# Substitutions in a minibinder against a Mycobacteriales EF hand protein

The target is an EF hand domain-containing protein from Mycobacteriales.

Target sequence: MGAFTVAEAKAVFQKVDVSGDGYITLEEYAKAVEAYGFSSESAKESALAILARTDLDGDKRISLEEFLTLVS

Starting binder sequence: SHRNRRLLRNLKKLRRLVESGKEPPYILMAIFMGHFEVARSFKRVDESVFDEMNRILDALERNYPGFDTSLIKAFKANIRRLRAAN

Predicted starting complex, target first:
Amino acid sequence: MGAFTVAEAKAVFQKVDVSGDGYITLEEYAKAVEAYGFSSESAKESALAILARTDLDGDKRISLEEFLTLVS
Amino acid sequence: SHRNRRLLRNLKKLRRLVESGKEPPYILMAIFMGHFEVARSFKRVDESVFDEMNRILDALERNYPGFDTSLIKAFKANIRRLRAAN
Repeated sequence: MGAFTVAEAKAVFQKVDVSGDGYITLEEYAKAVEAYGFSSESAKESALAILARTDLDGDKRISLEEFLTLVS
Repeated sequence: SHRNRRLLRNLKKLRRLVESGKEPPYILMAIFMGHFEVARSFKRVDESVFDEMNRILDALERNYPGFDTSLIKAFKANIRRLRAAN
């Protein structure tokens, strides 16, 4: 993944990270998905799929580093 | 399968949002990434799901010409890899 791709993924992360604390919670992601007309079930399914791939310590949050693994 | 059909319906909804040109493209990309991970969790992914994911990426390129193409290219490669392993 090149430097431009990392910057792009960071921009995506920052739009979802409403709290600005460097982590996306399951709730933040699901709320973002729901806001665009997806069902709560679908939003939760998407959030859990990301966490299952990225959440190594089980804290139900996605760091920027973990989020970057999704683009590789 | 019913999971594949539901995912396809959600992907078509996302494509319509992208085609509207009205929504913030980085948020639409974040939503796309979640749906890609849902597909990755399936034992088998229908070809129509792969086709729709590619259509969304094409629509992002077309409807948001200022949107960075490197991320789109990265996900087109990710779709190819998932399809090959399917």

All structures and binding effects described here are computed predictions, not laboratory measurements.

## E37D

Per the prediction, E37D appears to compromise binding severely relative to the starting design, which is the first reference. In binder helix 2, E37 lies against target A49, I50 and L70 and forms a salt bridge with target R53. The mutant cannot be placed reliably on the target. Aspartate keeps the charge but is one methylene shorter, so it may be unable to cover the hydrophobic patch and reach the arginine. E37 stays.

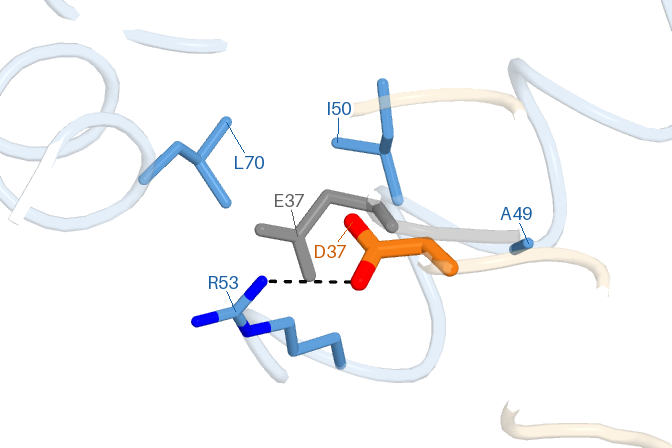
E37D near target A49, I50, R53 and L70, with the old side chain in gray, the new one in orange and target residues in blue. Throughout, dashed lines are the polar contacts of just the one model drawn; the text counts only contacts that most of the models share.

## M29R

If M29R is made, the binder is predicted to bind much worse. M29, in helix 2, rests on target V12. Arginine instead meets target F4 and V71 and hydrogen bonds to the V71 backbone. The binder shifts: its P25 and Y26 gain target F4, while its P24, I31 and M33 lose target Y36, V33 and F67, respectively. A long, charged side chain probably fits this nonpolar spot poorly, and the mutant is dropped.

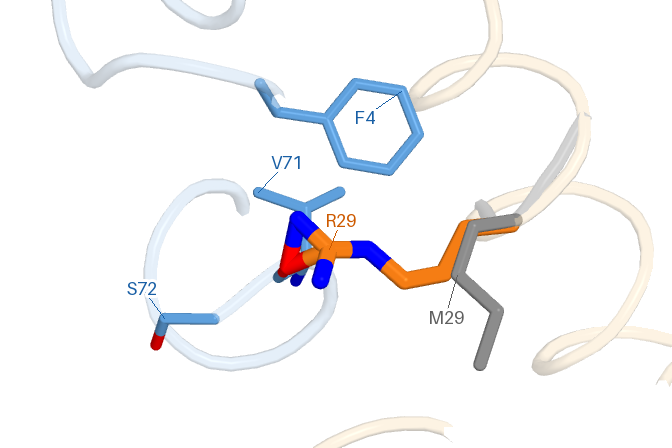
M29R with target F4, V71 and S72, the old binder overlaid on the new pose.

## L14Y

If we introduce L14Y, we can expect looser binding. L14, in binder helix 1, only grazes target F38, whereas tyrosine makes full contact. Binder L17 and M33 also gain contacts, but binder I31 loses F38, P24 loses target Y36 and L71 loses target V71. The larger ring may win its place on F38 at the expense of existing packing. Leucine is retained.

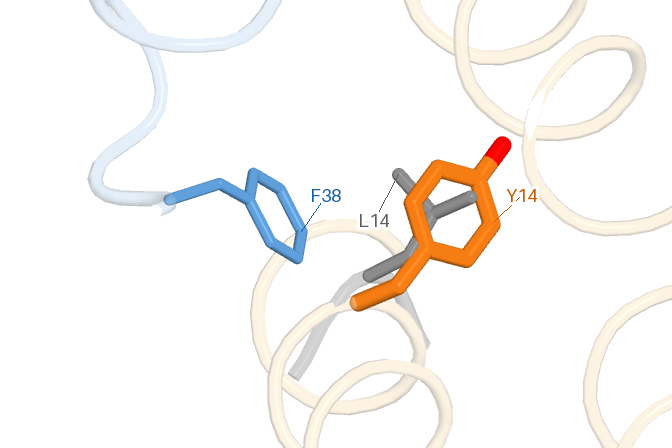
L14Y beside target F38.

## L17M

Where L17M is made, predicted affinity is essentially preserved. L17, in helix 1, sits against target F38. Methionine, also hydrophobic but more flexible, reaches both F38 and target Y36, while binder I31 loses its contact with target V33. The gain and loss may offset each other, and the reference is unchanged.

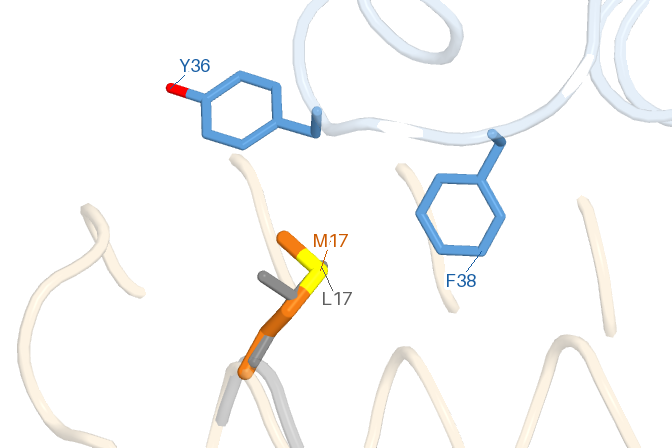
L17M beside target Y36 and F38.

## M29L

Flagging M29L: its predicted binding is probably indistinguishable from the reference. Leucine gives up methionine's contact with target V12 and finds no stable replacement, so that contact seems dispensable. This suggests that the cost of M29R comes from accommodating arginine more than from removing methionine. M29 remains.

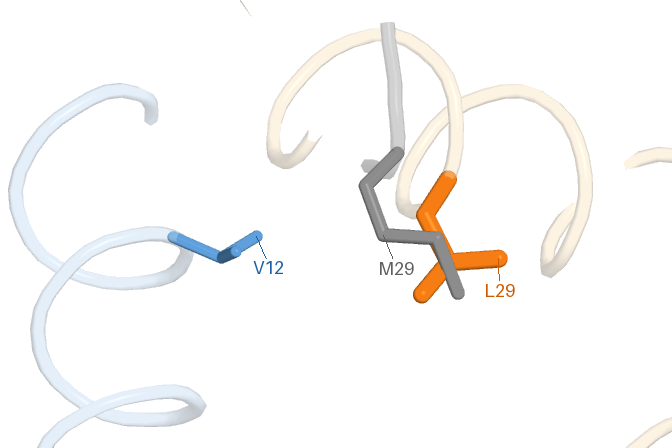
M29L near target V12.

## Y26M

Per the prediction, Y26M appears to be neutral. The ring of Y26, in helix 2, covers target A11 and V12. Methionine only brushes target A9, and binder M33 picks up target V71. An aromatic ring apparently is not essential here, but the substitution brings no advantage and is not carried forward.

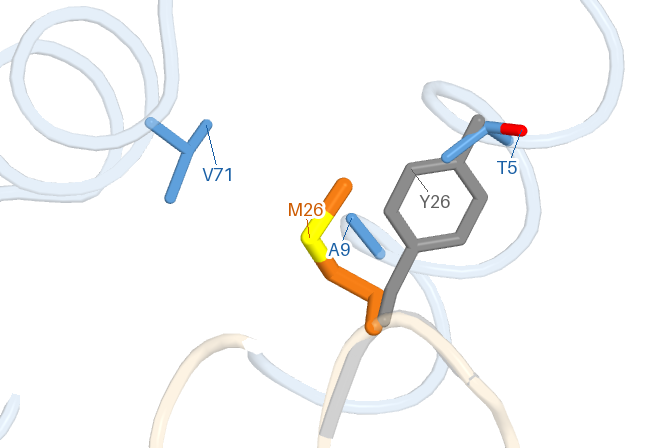
Y26M with target T5, A9 and V71, the old binder overlaid on the new pose.

## I31A

If I31A is made, the binder is expected to bind far worse. I31 projects from helix 2 into a hydrophobic cluster formed by target V33, Y36 and F38. With alanine, no dependable arrangement of the complex emerges. A lone methyl group probably leaves this space unfilled, removing an anchor. I31 is kept.

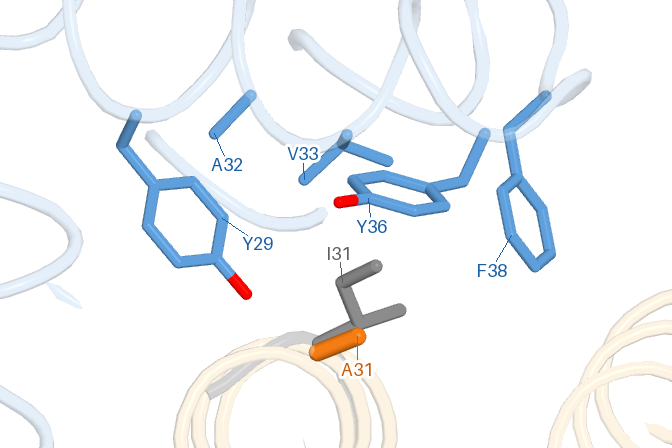
I31A among target Y29, A32, V33, Y36 and F38, the mutant overlaid on the reference pose.

## P24D

If we introduce P24D, the predicted result is much tighter binding. P24, in the loop before binder helix 2, leans on target Y36. Aspartate instead lies against target K15 and forms a salt bridge with it. Binder L17 and L28 now both contact Y36, and binder D68 gains a backbone hydrogen bond to target E8.

The gain plausibly comes from pairing the lysine with an opposite charge while other residues take over the packing on Y36. Removing proline's backbone constraint may also help the loop settle. This mutant becomes the reference.

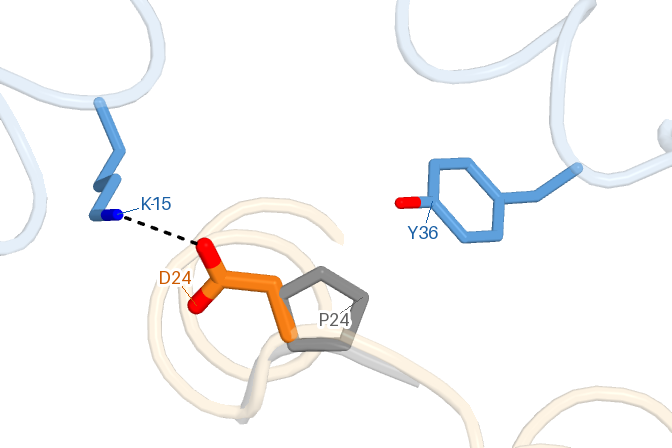
P24D with target K15 and Y36.

## R81L

Where R81L is made, predicted affinity falls steeply from that of the P24D reference. R81, in binder helix 4, has only a glancing contact with target S72, yet the mutant has no trustworthy modelled position on the target. The contacts do not explain so large an effect. R81 stays.

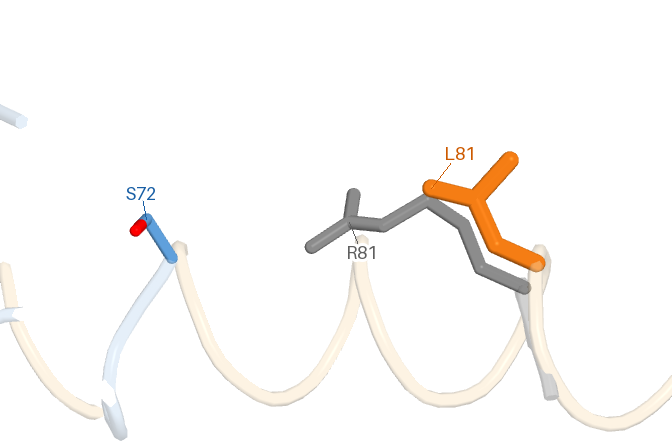
R81L near target S72, the mutant overlaid on the reference pose.

## R6K

Flagging R6K: predicted binding is much looser than the reference. R6, in helix 1, pairs with target E41 in the starting design and with target E45 in the current reference. Lysine preserves the positive charge, but the way the mutant binds is left unresolved. Arginine's longer reach and broad guanidinium group, which can donate hydrogen bonds to both oxygens of a carboxylate, may be what this acidic patch needs. Arginine is retained.

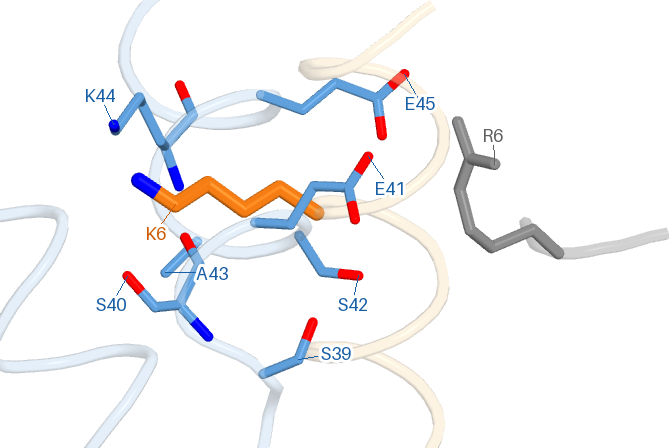
R6K near target residues S39 through E45, the mutant overlaid on the reference pose.

## G34F

Per the prediction, G34F appears to compromise binding badly. G34, in helix 2, comes close enough to target Y29 for a hydrogen bond through the binder backbone. Phenylalanine contacts target F4, A9, V12, F67 and V71, but in a different binding orientation. The ring probably cannot fit where glycine sits, and its new hydrophobic contacts do not make up for the rearrangement. The mutant is discarded.

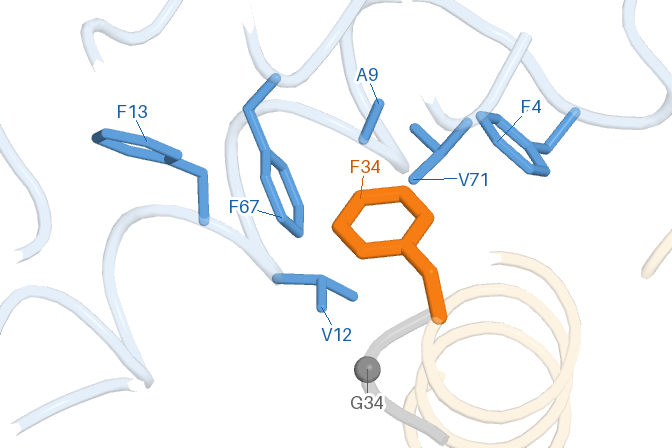
G34F with target F4, A9, V12, F13, F67 and V71, the old binder overlaid on the new pose.

## D68L

If D68L is made, the binder is predicted to bind better. D68, in the loop before helix 4, touches target E8 and forms a backbone hydrogen bond with it, but also brings two negative charges together. Leucine keeps the contact with E8, removes that repulsion and reaches target V12.

The hydrogen bond from position 68 disappears, while backbone hydrogen bonds appear between binder T69 and E8 and between binder D24 and target Y36. Trading an ill-placed charge for a nonpolar surface is the likely benefit. P24D/D68L becomes the reference.

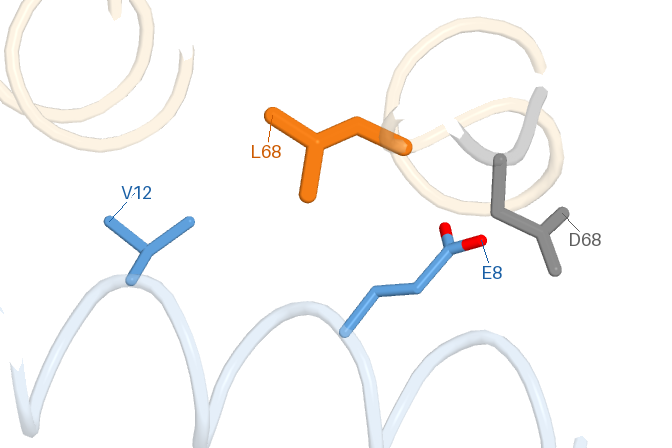
D68L with target E8 and V12.

## G34T

If we introduce G34T, we can expect far looser binding. In place of glycine's backbone hydrogen bond to target Y29, threonine makes contacts with target F4, F67 and V71, and the binder again adopts another orientation. Since threonine is much smaller than phenylalanine, the site seems to have little room for even a modest side chain. G34 is kept.

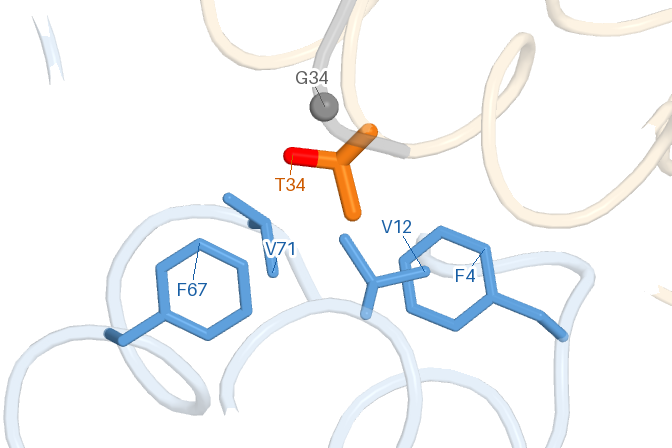
G34T with target F4, V12, F67 and V71, the old binder overlaid on the new pose.

## L68I

Where L68I is made, modelled affinity holds about steady. Isoleucine, which branches closer to the backbone, still touches target E8 but no longer reaches target V12. Binder D24 loses its hydrogen bond to target Y36, and binder L28 loses contact with the same residue. Because these losses are tolerated, the benefit of D68L probably owes more to removing the charge than to the added contacts. L68 stays.

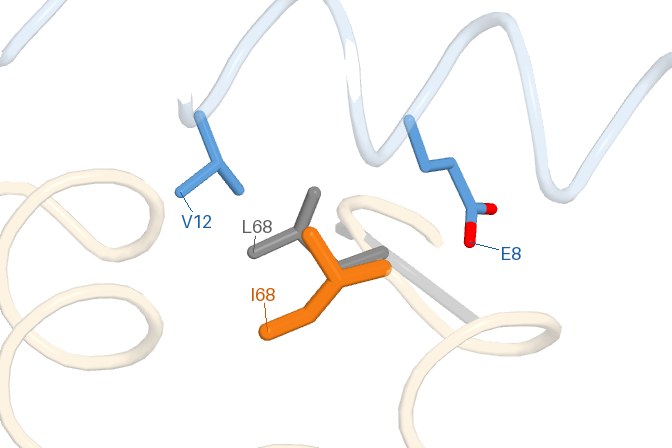
L68I near target E8 and V12.

## V38I

Flagging V38I: predicted binding is far looser than the reference. V38, in helix 2, fits against target E45 and S46. Isoleucine is just one methylene larger, yet holds no consistent contact with the target. The fit may be too snug for the extra carbon, although the contacts do not establish a clash. Valine is retained.

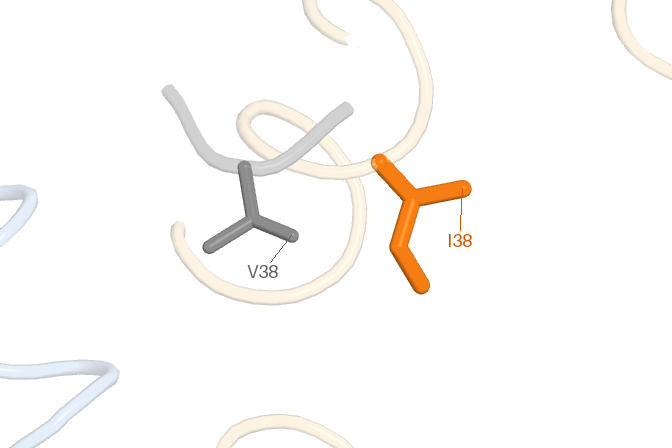
V38I, with the old binder overlaid on the new pose and no target residue near enough to draw.

## S70E

Per the prediction, S70E appears to leave binding about the same. S70, in helix 4, touches target F4 and T5 and forms a backbone hydrogen bond with target E8. Glutamate keeps all of these, although binder D24 loses its hydrogen bond to target Y36. Unlike at position 68, no close approach of like charges appears, which may be why an acid is tolerated. The reference is unchanged.

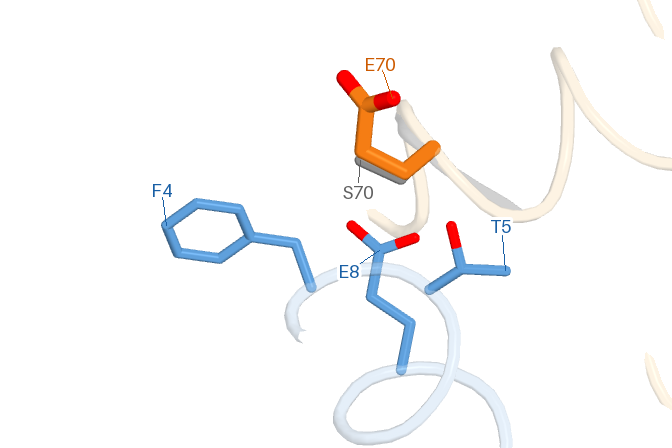
S70E with target F4, T5 and E8.

## L17K

If L17K is made, the binder is expected to bind about equally well. In the current reference, L17 contacts both target Y36 and F38, whereas lysine only skims Y36. Together with L17M, this suggests that position 17 is a forgiving edge of the interface, where a charged tip can face solvent. The substitution is not adopted.

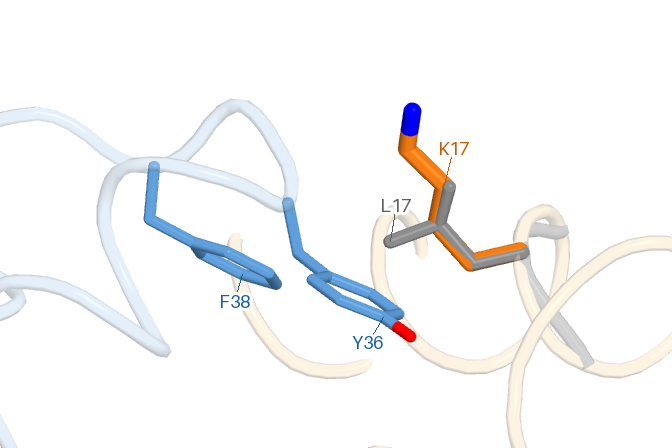
L17K near target Y36 and F38.

## The P24D/D68L design

The best design overall carries P24D/D68L. It is predicted to bind far better than the starting design, and its interface is modelled with confidence.

Final binder sequence: SHRNRRLLRNLKKLRRLVESGKEDPYILMAIFMGHFEVARSFKRVDESVFDEMNRILDALERNYPGFLTSLIKAFKANIRRLRAAN

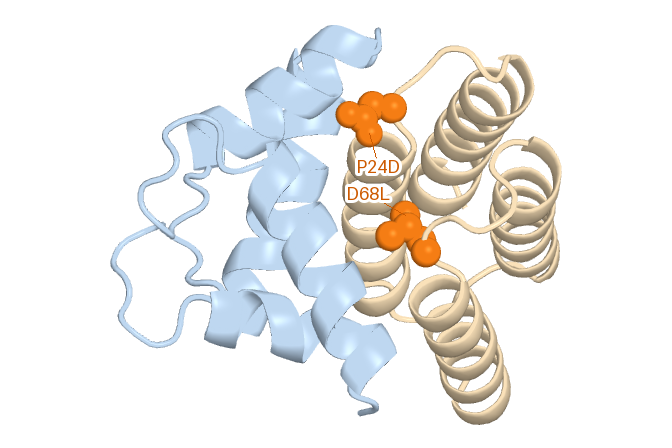
The final complex, with the target in pale blue, the binder in pale orange and the P24D/D68L side chains as orange spheres.

## What the target wants from a binder

The predictions favor a closely fitted helix 2 as the core of the interface. Binder position 31 needs a substantial hydrophobic side chain, such as isoleucine, against target V33, Y36 and F38. Position 34 favors glycine next to target Y29, and position 38 favors valine against target E45 and S46. Position 37 favors glutamate, which spans a hydrophobic patch and pairs with target R53.

Around that core, the predictions favor matching the target's charges: aspartate at binder position 24 for target K15, arginine at position 6 for target E45, and leucine or isoleucine in place of an acid at position 68 beside target E8. Binder R81 is also worth keeping, although its role is unexplained.

Binder positions 17, 26 and 70 tolerate the substitutions tried, and position 29 accepts leucine. The predictions argue against arginine at 29, tyrosine at 14, added bulk at 34 or 38, and a shorter side chain at 31 or 37. Neither a conservative substitution nor a new contact is a safe sign of better predicted binding on this target.